# Redesigning a minibinder against a TetR/AcrR family regulator

The target was a TetR/AcrR family transcriptional regulator from Actinomycetes, or possibly one domain of it.

Target sequence: MDAEPLRSKLVTTGVELLEEEGLANLSLRAITRRAGVSHGAPRRYFPTHGALLGAIATTGINDLTVRLSRLGAGTPRERLTRACERYLEFATDRPAMFELIFRHDLLSGSGANLRALSLPLFGSLVDLVAAVPTTSTEKAWQKTIGIWTGLHGFAVLRAAHSLDLMNASDPAPVIAHCLSAYLPEATASHRPKDSTLSEGPDSSEGSAVE

Starting minibinder: MDELTDETAIKYYDKIRNDEDFEDAVEYFFKFIEMKLDDEIADSFKEVIKEALEQGNKLQVYSILDLFLFLFVI

Modelled complex:
């Protein structure tokens, strides 16, 4: 139940304008003009630019949360792989929103308390990671940070078109590498050594070999 | 050397984002992370940053700080 239809209309219009024209062209004035509202009432909902951006960013973090919560059936590793795909799809589908939610300089002081949304999202990702069978003894928090930051770096490079010239835009190898690095499988029968082990160290904690 | 505040942390992040004073900013963030978070979570962020630094992977350091700010500052 939305008790403030004008506020909702302004946020919805702001999201549309963000997607169509980008973050640089987003302002309360542009939104009110697009929405056909010309009086000062919108300022009571959004007294600052940051408050407006915070409200718009809130919708984007909620969308990301929904995308990452609808993973369907499968093994934990399959569901986590799908979550990685959904994160990267969000960045491709909504590049202006992806930019906005990480513009810490613009969102600081917004009053939207965005971490109340992002912390539960992170917690759900930690739960997904914790469920994946692995030989790694690293804490689930640490693995989640490593995996997520690897995907985030790829998303940022792809959004800047830095990968187009190297024909490196396909996310599947990046996802596979991140999961292998932080969630190595027990390749159980890969080392059938009789009794003498001559292979690499077994104390690895999901990092690259030394 | 500066105050360990959310405002100052964002200013240091802006320097890294503009490819300025990377080493100073990393040093600042190690202190800020320890102040801001419980030991277990702080250690997790610091370890991932240290691993990225050992590999010369600045992009990963930027990404870790994006995550940290996304989760704990804004």
């Amino acid at each position: 139940m939305d008790a403030e239809p004008l506020r909702s209309k302004l946020v919805t219009t702001g999201v549309e304008l963000l997607e169509e024209e980008g973050l640089a062209n987003l302002s309360l004035r542009a939104i009110t003009r697009r929405a056909g509202v010309s009086h000062g009432a919108p300022r009571r909902y959004f007294p600052t630019h940051g408050a407006l951006l915070g409200a718009i960013a809130t919708t984007g973090i909620n969308d990301l949360t929904v995308r990452l919560s609808r993973l369907g059936a499968g093994t934990p590793r399959e569901r986590l792989t799908r979550a990685c795909e959904r994160y990267l799809e969000f960045a491709t589908d909504r590049p202006a929103m992806f930019e906005l939610i990480f513009r810490h300089d613009l969102l600081s002081g917004s009053g939207a308390n965005l971490r109340a949304l992002s912390l539960p999202l992170f917690g759900s990702l930690v739960d997904l990671v914790a469920a994946v069978p692995t030989t790694s003894t690293e804490k689930a928090w640490q693995k989640t940070i490593g995996i997520w930051t690897g995907l985030h770096g790829f998303a940022v490079l792809r959004a800047a078109h830095s990968l187009d010239l190297m024909n490196a835009s396909d996310p599947a190898p990046v996802i596979a590498h991140c999961l292998s690095a932080y969630l190595p499988e027990a390749t159980a029968s890969h080392r059938p050594k009789d009794s003498t082990l001559s292979e690499g160290p077994d104390s690895s904690e999901g990092s690259a070999v030394e | 050397m500066d105050e360990l505040t959310d405002e100052t942390a964002i200013k240091y992040y802006d320097k890294i984002r503009n490819d300025e004073d990377f080493e100073d900013a990393v040093e600042y963030f190690f202190k800020f992370i320890e102040m801001k978070l419980d030991d277990e979570i702080a250690d997790s962020f610091k370890e991932v940053i240290k691993e990225a630094l050992e590999q010369g992977n600045k992009l990963q350091v930027y990404s870790i700080l994006d995550l940290f700010l996304f989760l704990f500052v804004i």

All structures and effects on binding described here were computed, and none was measured.

## The end of the binder's helix 4 and its tail

Round 1 changed the binder's leucine 71 to lysine, and the variant came out far behind the starting design in the prediction. Leu71, in helix 4, had rested against the target's Ser118, Leu119 and Phe122. With lysine there, the binder could not be placed reliably. The likely reason was the cost of pushing a charged group into a largely hydrophobic patch.

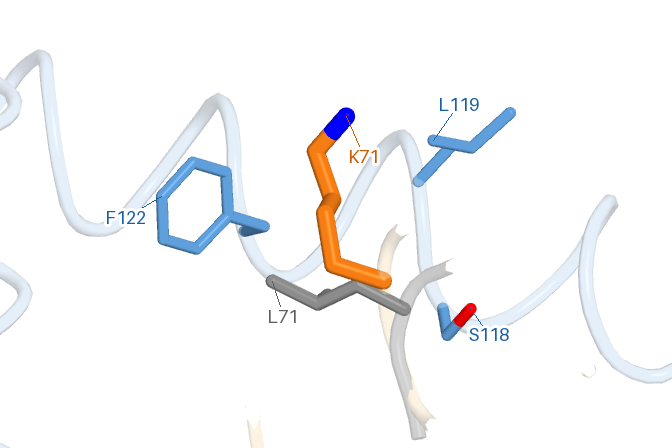
Leucine 71 to lysine beside the target's Ser118, Leu119 and Phe122, with the old side chain in gray, the new one in orange and target residues in blue. Dashes in these pictures mark polar contacts in a single prediction; the discussion ignores those that don't recur across predictions.

Round 2 took the tail residue, isoleucine 74, to aspartate, which came out ahead in the prediction. Ile74 had packed against the target's His104, Leu107 and Ser108, with a backbone hydrogen bond to Arg115. Asp74 gave these up and lay against Arg115 instead. Elsewhere, the binder's Asp66 gained a backbone hydrogen bond to His104, while its Ser63 lost a bond to Gly153. An acidic tail may have suited the nearby arginine, although no salt bridge appeared. This design became the current lead.

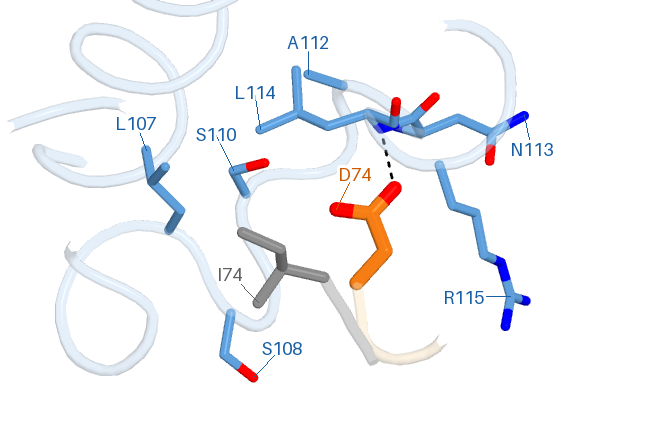
Isoleucine 74 to aspartate, with the target's Leu107, Ser108, Leu114 and Arg115.

## The binder's helices 2 and 3 and the region around target His104

In round 3, lysine 36 to tryptophan left the binder behind the current lead in the prediction. Neither side chain at this helix 2 position held a steady contact with the target. Farther away, the binder's Gln60 lost its hydrogen bond to Thr149 and its Phe72 left Trp141, while the tail gained a backbone bond to Gly109. The local contacts did not explain the result, and Lys36 stayed.

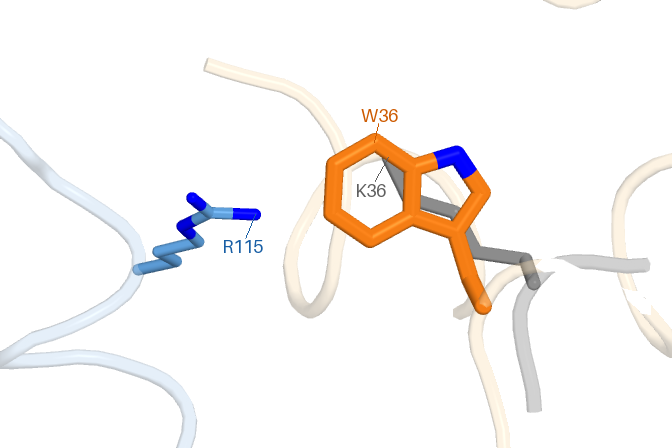
Lysine 36 to tryptophan, with the target's Arg115.

Round 4 paired isoleucine 41 to tyrosine with aspartate 74 to asparagine, and the prediction put the pair behind. In helix 3, Tyr41 packed on the target's Trp141 as isoleucine had, while the neutral Asn74 shifted from Arg115 to Leu114. The binder's Glu40 gained a salt bridge to Lys139, but its Ile64 and Leu67 lost their packing on Ile145 and Phe122. Either the bulkier ring or the missing charge could have been responsible, and neither replacement was kept.

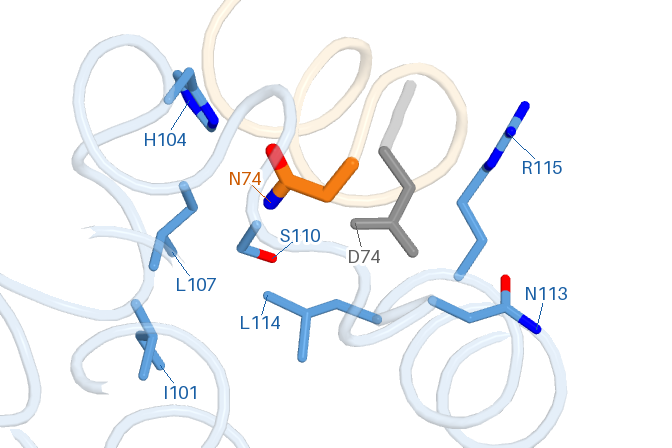
Aspartate 74 to asparagine, with the target's His104, Leu107, Leu114 and Arg115.

Aspartate 66 to histidine and aspartate 74 to serine, tried together in round 5, came out behind in the prediction. Asp66, in helix 4, had packed against the target's Phe102 and His152 and hydrogen-bonded to His104 and His152. His66 replaced that network with a bond to the backbone of Phe102, and Ser74 merely brushed the surface around Arg115. Losing the His104 bonds plausibly mattered, but the two effects could not be separated. Both aspartates remained.

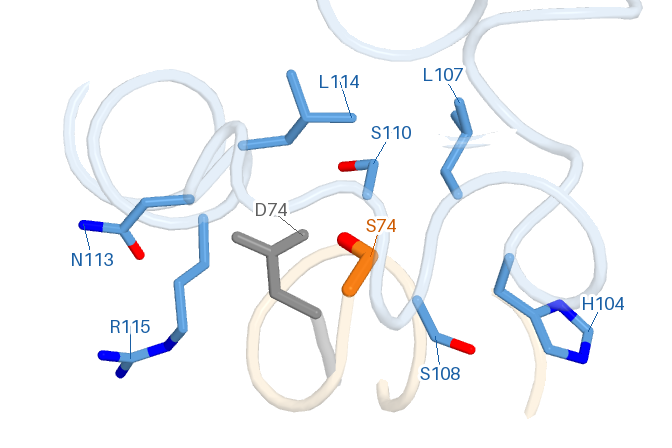
Aspartate 74 to serine, with the target's His104, Ser108, Leu114 and Arg115.

## The target's surface around Trp141 and Phe122

Round 6 combined aspartate 43 to tyrosine, phenylalanine 45 to threonine, aspartate 66 to methionine and leucine 71 to threonine. The variant fell far behind in the prediction and was dropped. No dependable binding arrangement emerged for it. The binder's Asp43 had only grazed Lys139, but its Phe45 had covered Trp141 and Ile145, and its Leu71 had reached Trp141 as well as the Phe122 patch. Small, polar threonines probably filled those sites poorly, and methionine could not reproduce the side-chain hydrogen bonds of Asp66. No single replacement could be blamed.

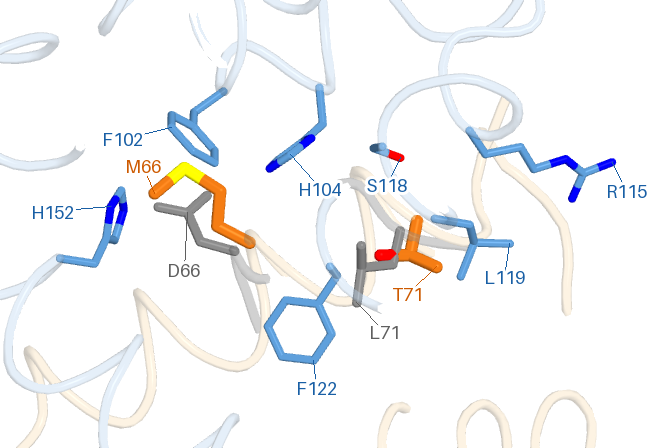
Aspartate 66 to methionine and leucine 71 to threonine, laid onto the earlier design's pose near the target's His104, Leu119, Phe122 and His152.

With isoleucine 41 to glutamate in round 7, the prediction was about level with the current lead. Glu41 still lay against the target's Trp141, presumably through the nonpolar part of its side chain. The binder's Glu40 formed a salt bridge to Lys139, while its Leu67 and Leu71 lost contact with Phe122 and Trp141 respectively. The tolerance of a charge suggested a partly exposed position. Ile41 was retained.

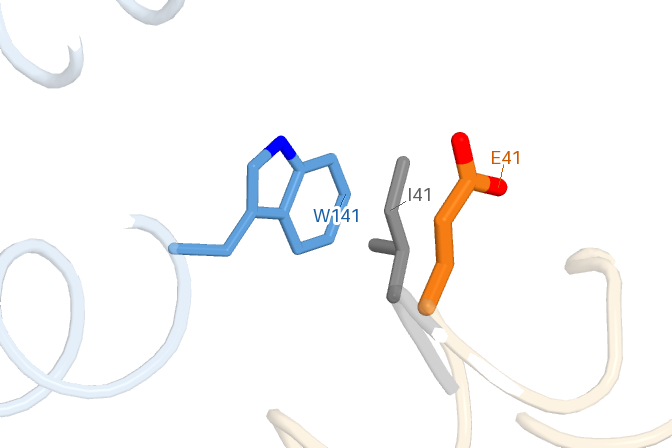
Isoleucine 41 to glutamate against the target's Trp141.

Round 8 introduced valine 48 to alanine, phenylalanine 70 to tyrosine, phenylalanine 72 to leucine and aspartate 74 to glutamate, which together came out far behind in the prediction. Val48 had packed on the target's Gln142 and Ile145, whereas alanine scarcely reached Ile145. Tyr70 stayed among the target's Ile61, Phe102 and Ser118, exchanging Ile101 for Trp148 and bringing a hydroxyl into a mostly nonpolar pocket. Leu72 lost the ring's packing on Leu119 and Trp141, and both it and Glu74 made backbone hydrogen bonds to Arg115. Thinner hydrophobic packing was a reasonable explanation for the group's result, and all four were discarded.

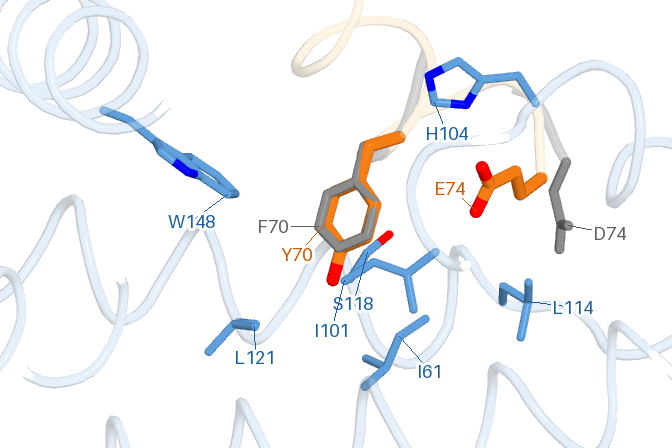
Phenylalanine 70 to tyrosine and aspartate 74 to glutamate, with the target's Ile61, Ile101, Leu114, Ser118 and Trp148.

## The binder's helix 4 along target residues Thr149 to Leu157

In round 9, serine 63 to asparagine and aspartate 66 to serine moved the design ahead in the prediction. Ser63 had touched the target's Thr149 and His152, and Asn63 kept only His152. Ser66 preserved the hydrogen bonds to His104 but let go of Phe102 and His152. An unfavorable approach between the binder's Asp14 and the target's Asp105 also disappeared, though it had done so in variants that fell behind too.

Since contacts were mostly lost, they did not readily explain the gain. A small, neutral residue may have held His104 at a lower cost in shed water than aspartate did, but neither replacement was tested alone. Both entered the current lead.

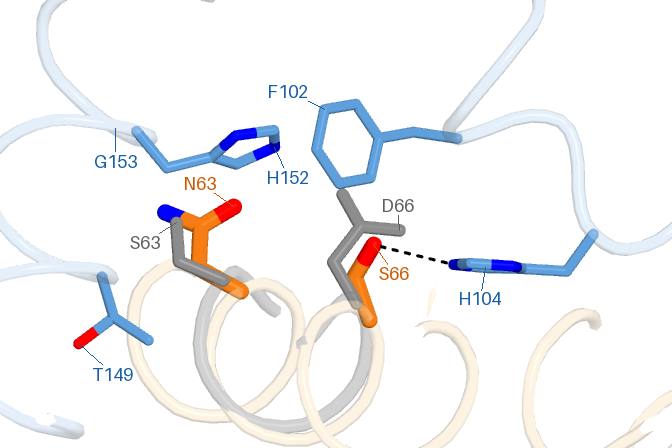
Aspartate 66 to serine and serine 63 to asparagine, with the target's Phe102, His104, Thr149 and His152.

Leucine 65 to isoleucine, in round 10, made no appreciable difference to the prediction. Although it belonged to helix 4, this position had no lasting contact with the target in either form, so a swap between similar side chains had little to alter. Leu65 stayed.

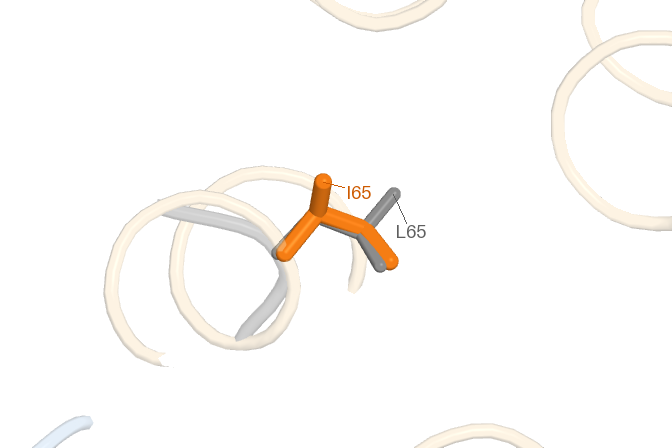
Leucine 65 to isoleucine, with no target residue near enough to be drawn.

Round 11 brought threonine 8 to asparagine, glutamate 47 to asparagine, leucine 59 to phenylalanine and glutamine 60 to alanine, and the set came out ahead in the prediction. Leu59 had by then lost steady contact with the target, whereas Phe59 lay across Gly153, Val156 and Leu157. A glycine leaves room on a helix surface, which probably suited the flat ring.

In helix 3, Glu47 had hardly reached the target's Gln142, but Asn47 packed against it and formed a hydrogen bond. The binder's Ser44 also gained a bond to that residue's backbone. Ala60 gave up the glutamine's bond to Thr149, and position 8, in helix 1, remained out of contact. Phe59 and Asn47 looked the likeliest contributors, though neither was isolated. All four were carried into the current lead.

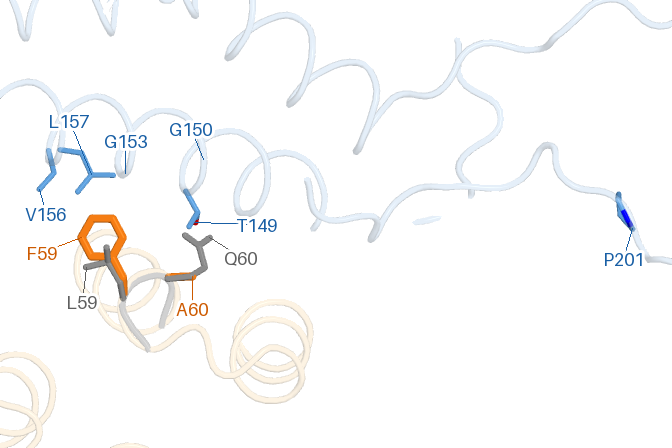
Leucine 59 to phenylalanine and glutamine 60 to alanine, with the target's Thr149, Gly153, Val156 and Leu157.

## The binder's helix 3 beside target Gln142

Round 12 changed serine 44 to leucine, and the prediction placed it far behind the current lead. Both side chains packed on the target's Trp141 and Gln142, but leucine could not make the serine's hydrogen bond to the Gln142 backbone. The binder's Asn47 also lost its hold on Gln142, suggesting that the extra bulk disturbed the fit of helix 3. New backbone contacts at the tail did not compensate, and Ser44 was kept.

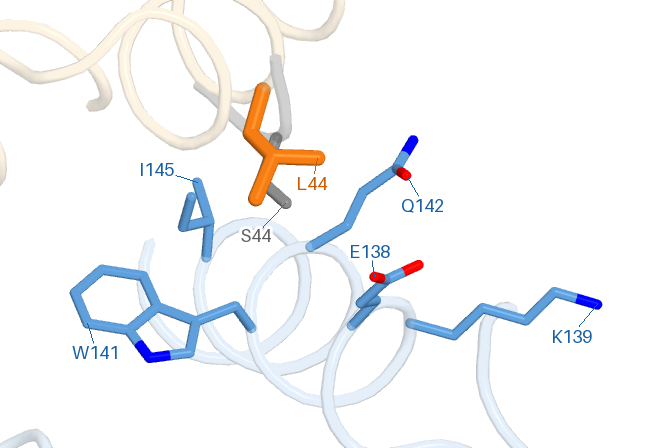
Serine 44 to leucine, with the target's Trp141, Gln142 and Ile145.

## The charged rim of the interface

Aspartate 6 to glutamate and aspartate 74 to leucine, in round 13, came out roughly even with the current lead in the prediction. Asp6 had made no steady contact, while the longer Glu6 reached a salt bridge with the target's Arg115. Asp74 by now only skimmed the target, and Leu74 packed on His104, Leu107 and Ser108, much as the original isoleucine had. The binder's Ile10 lost its packing on His104. The tail thus seemed able to take either kind of side chain, at least alongside Glu6, and the pair was not adopted.

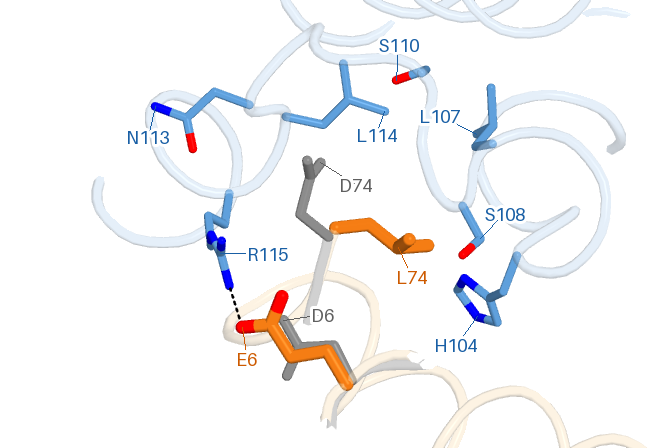
Aspartate 74 to leucine and aspartate 6 to glutamate, with the target's His104, Leu107, Ser108 and Arg115.

Round 14 tried arginine 17 to histidine, which left the prediction essentially unchanged. Arg17, in helix 1, had sat near the like charge of the target's Arg103, and His17 made no steady contact. Any repulsion was probably weak and screened by water. Arg17 remained.

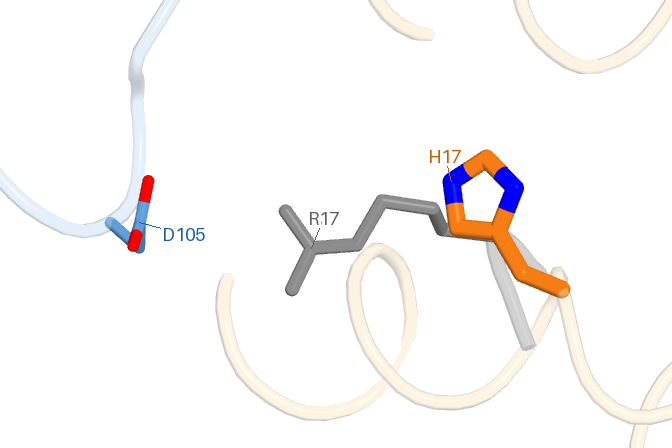
Arginine 17 to histidine, with the target's Asp105.

In round 15, glutamate 51 to arginine came out neither ahead nor behind in the prediction. This helix 3 replacement turned a like-charge approach to the target's Glu138 into a salt bridge. Exposed ion pairs often gain little over contact with water, which may have been the case here. Glu51 was left in place.

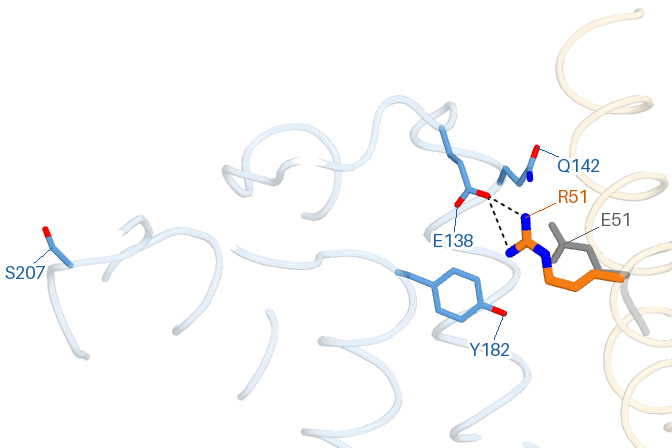
Glutamate 51 to arginine, with the target's Glu138, Gln142 and Tyr182.

## What the target wants from a binder

The best design overall was the one from round 11, which came out far ahead of the start in the prediction and had a confidently modelled interface. It carried Asn8, Asn47, Phe59, Ala60, Asn63, Ser66 and Asp74.

Final sequence: MDELTDENAIKYYDKIRNDEDFEDAVEYFFKFIEMKLDDEIADSFKNVIKEALEQGNKFAVYNILSLFLFLFVD

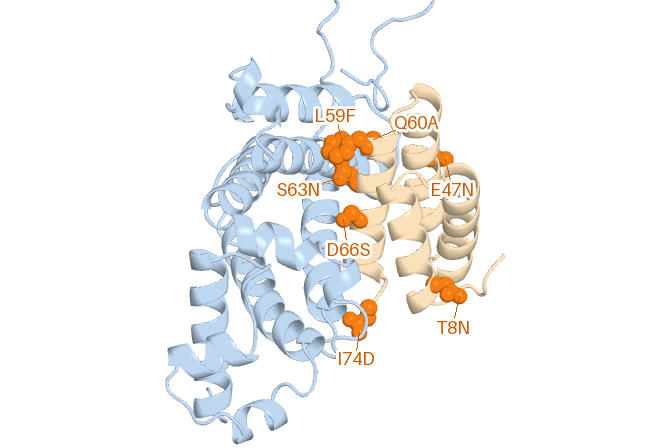
The whole final complex, with the target in pale blue, the binder in pale orange and the side chains that differ from the start as orange spheres.

The predictions favored a hydrophobic core supplied by the binder's helices 3 and 4. Leu67 and Leu71 covered the target's Phe122, Phe70 sat against Ile61 and Phe102, and Phe45, Val48 and Phe72 spread over Trp141 and Ile145. The best design extended this packing with an aromatic ring at position 59, over the target's Gly153, Val156 and Leu157.

Around that core, the predictions favored compact hydrogen-bonding side chains: Ser44 and Asn47 for the target's Gln142, and Ser66 for His104, with Asn63 beside His152. Aspartate was preferred to isoleucine at position 74, although the tail later appeared more tolerant.

The clearest things to avoid were a lysine at position 71 and a bulky leucine at 44. Combinations that shrank the core side chains, or put histidine or methionine at 66, also fared poorly, as did tryptophan at 36 for no evident reason. Tidying charges at the rim brought no predicted gain in binding.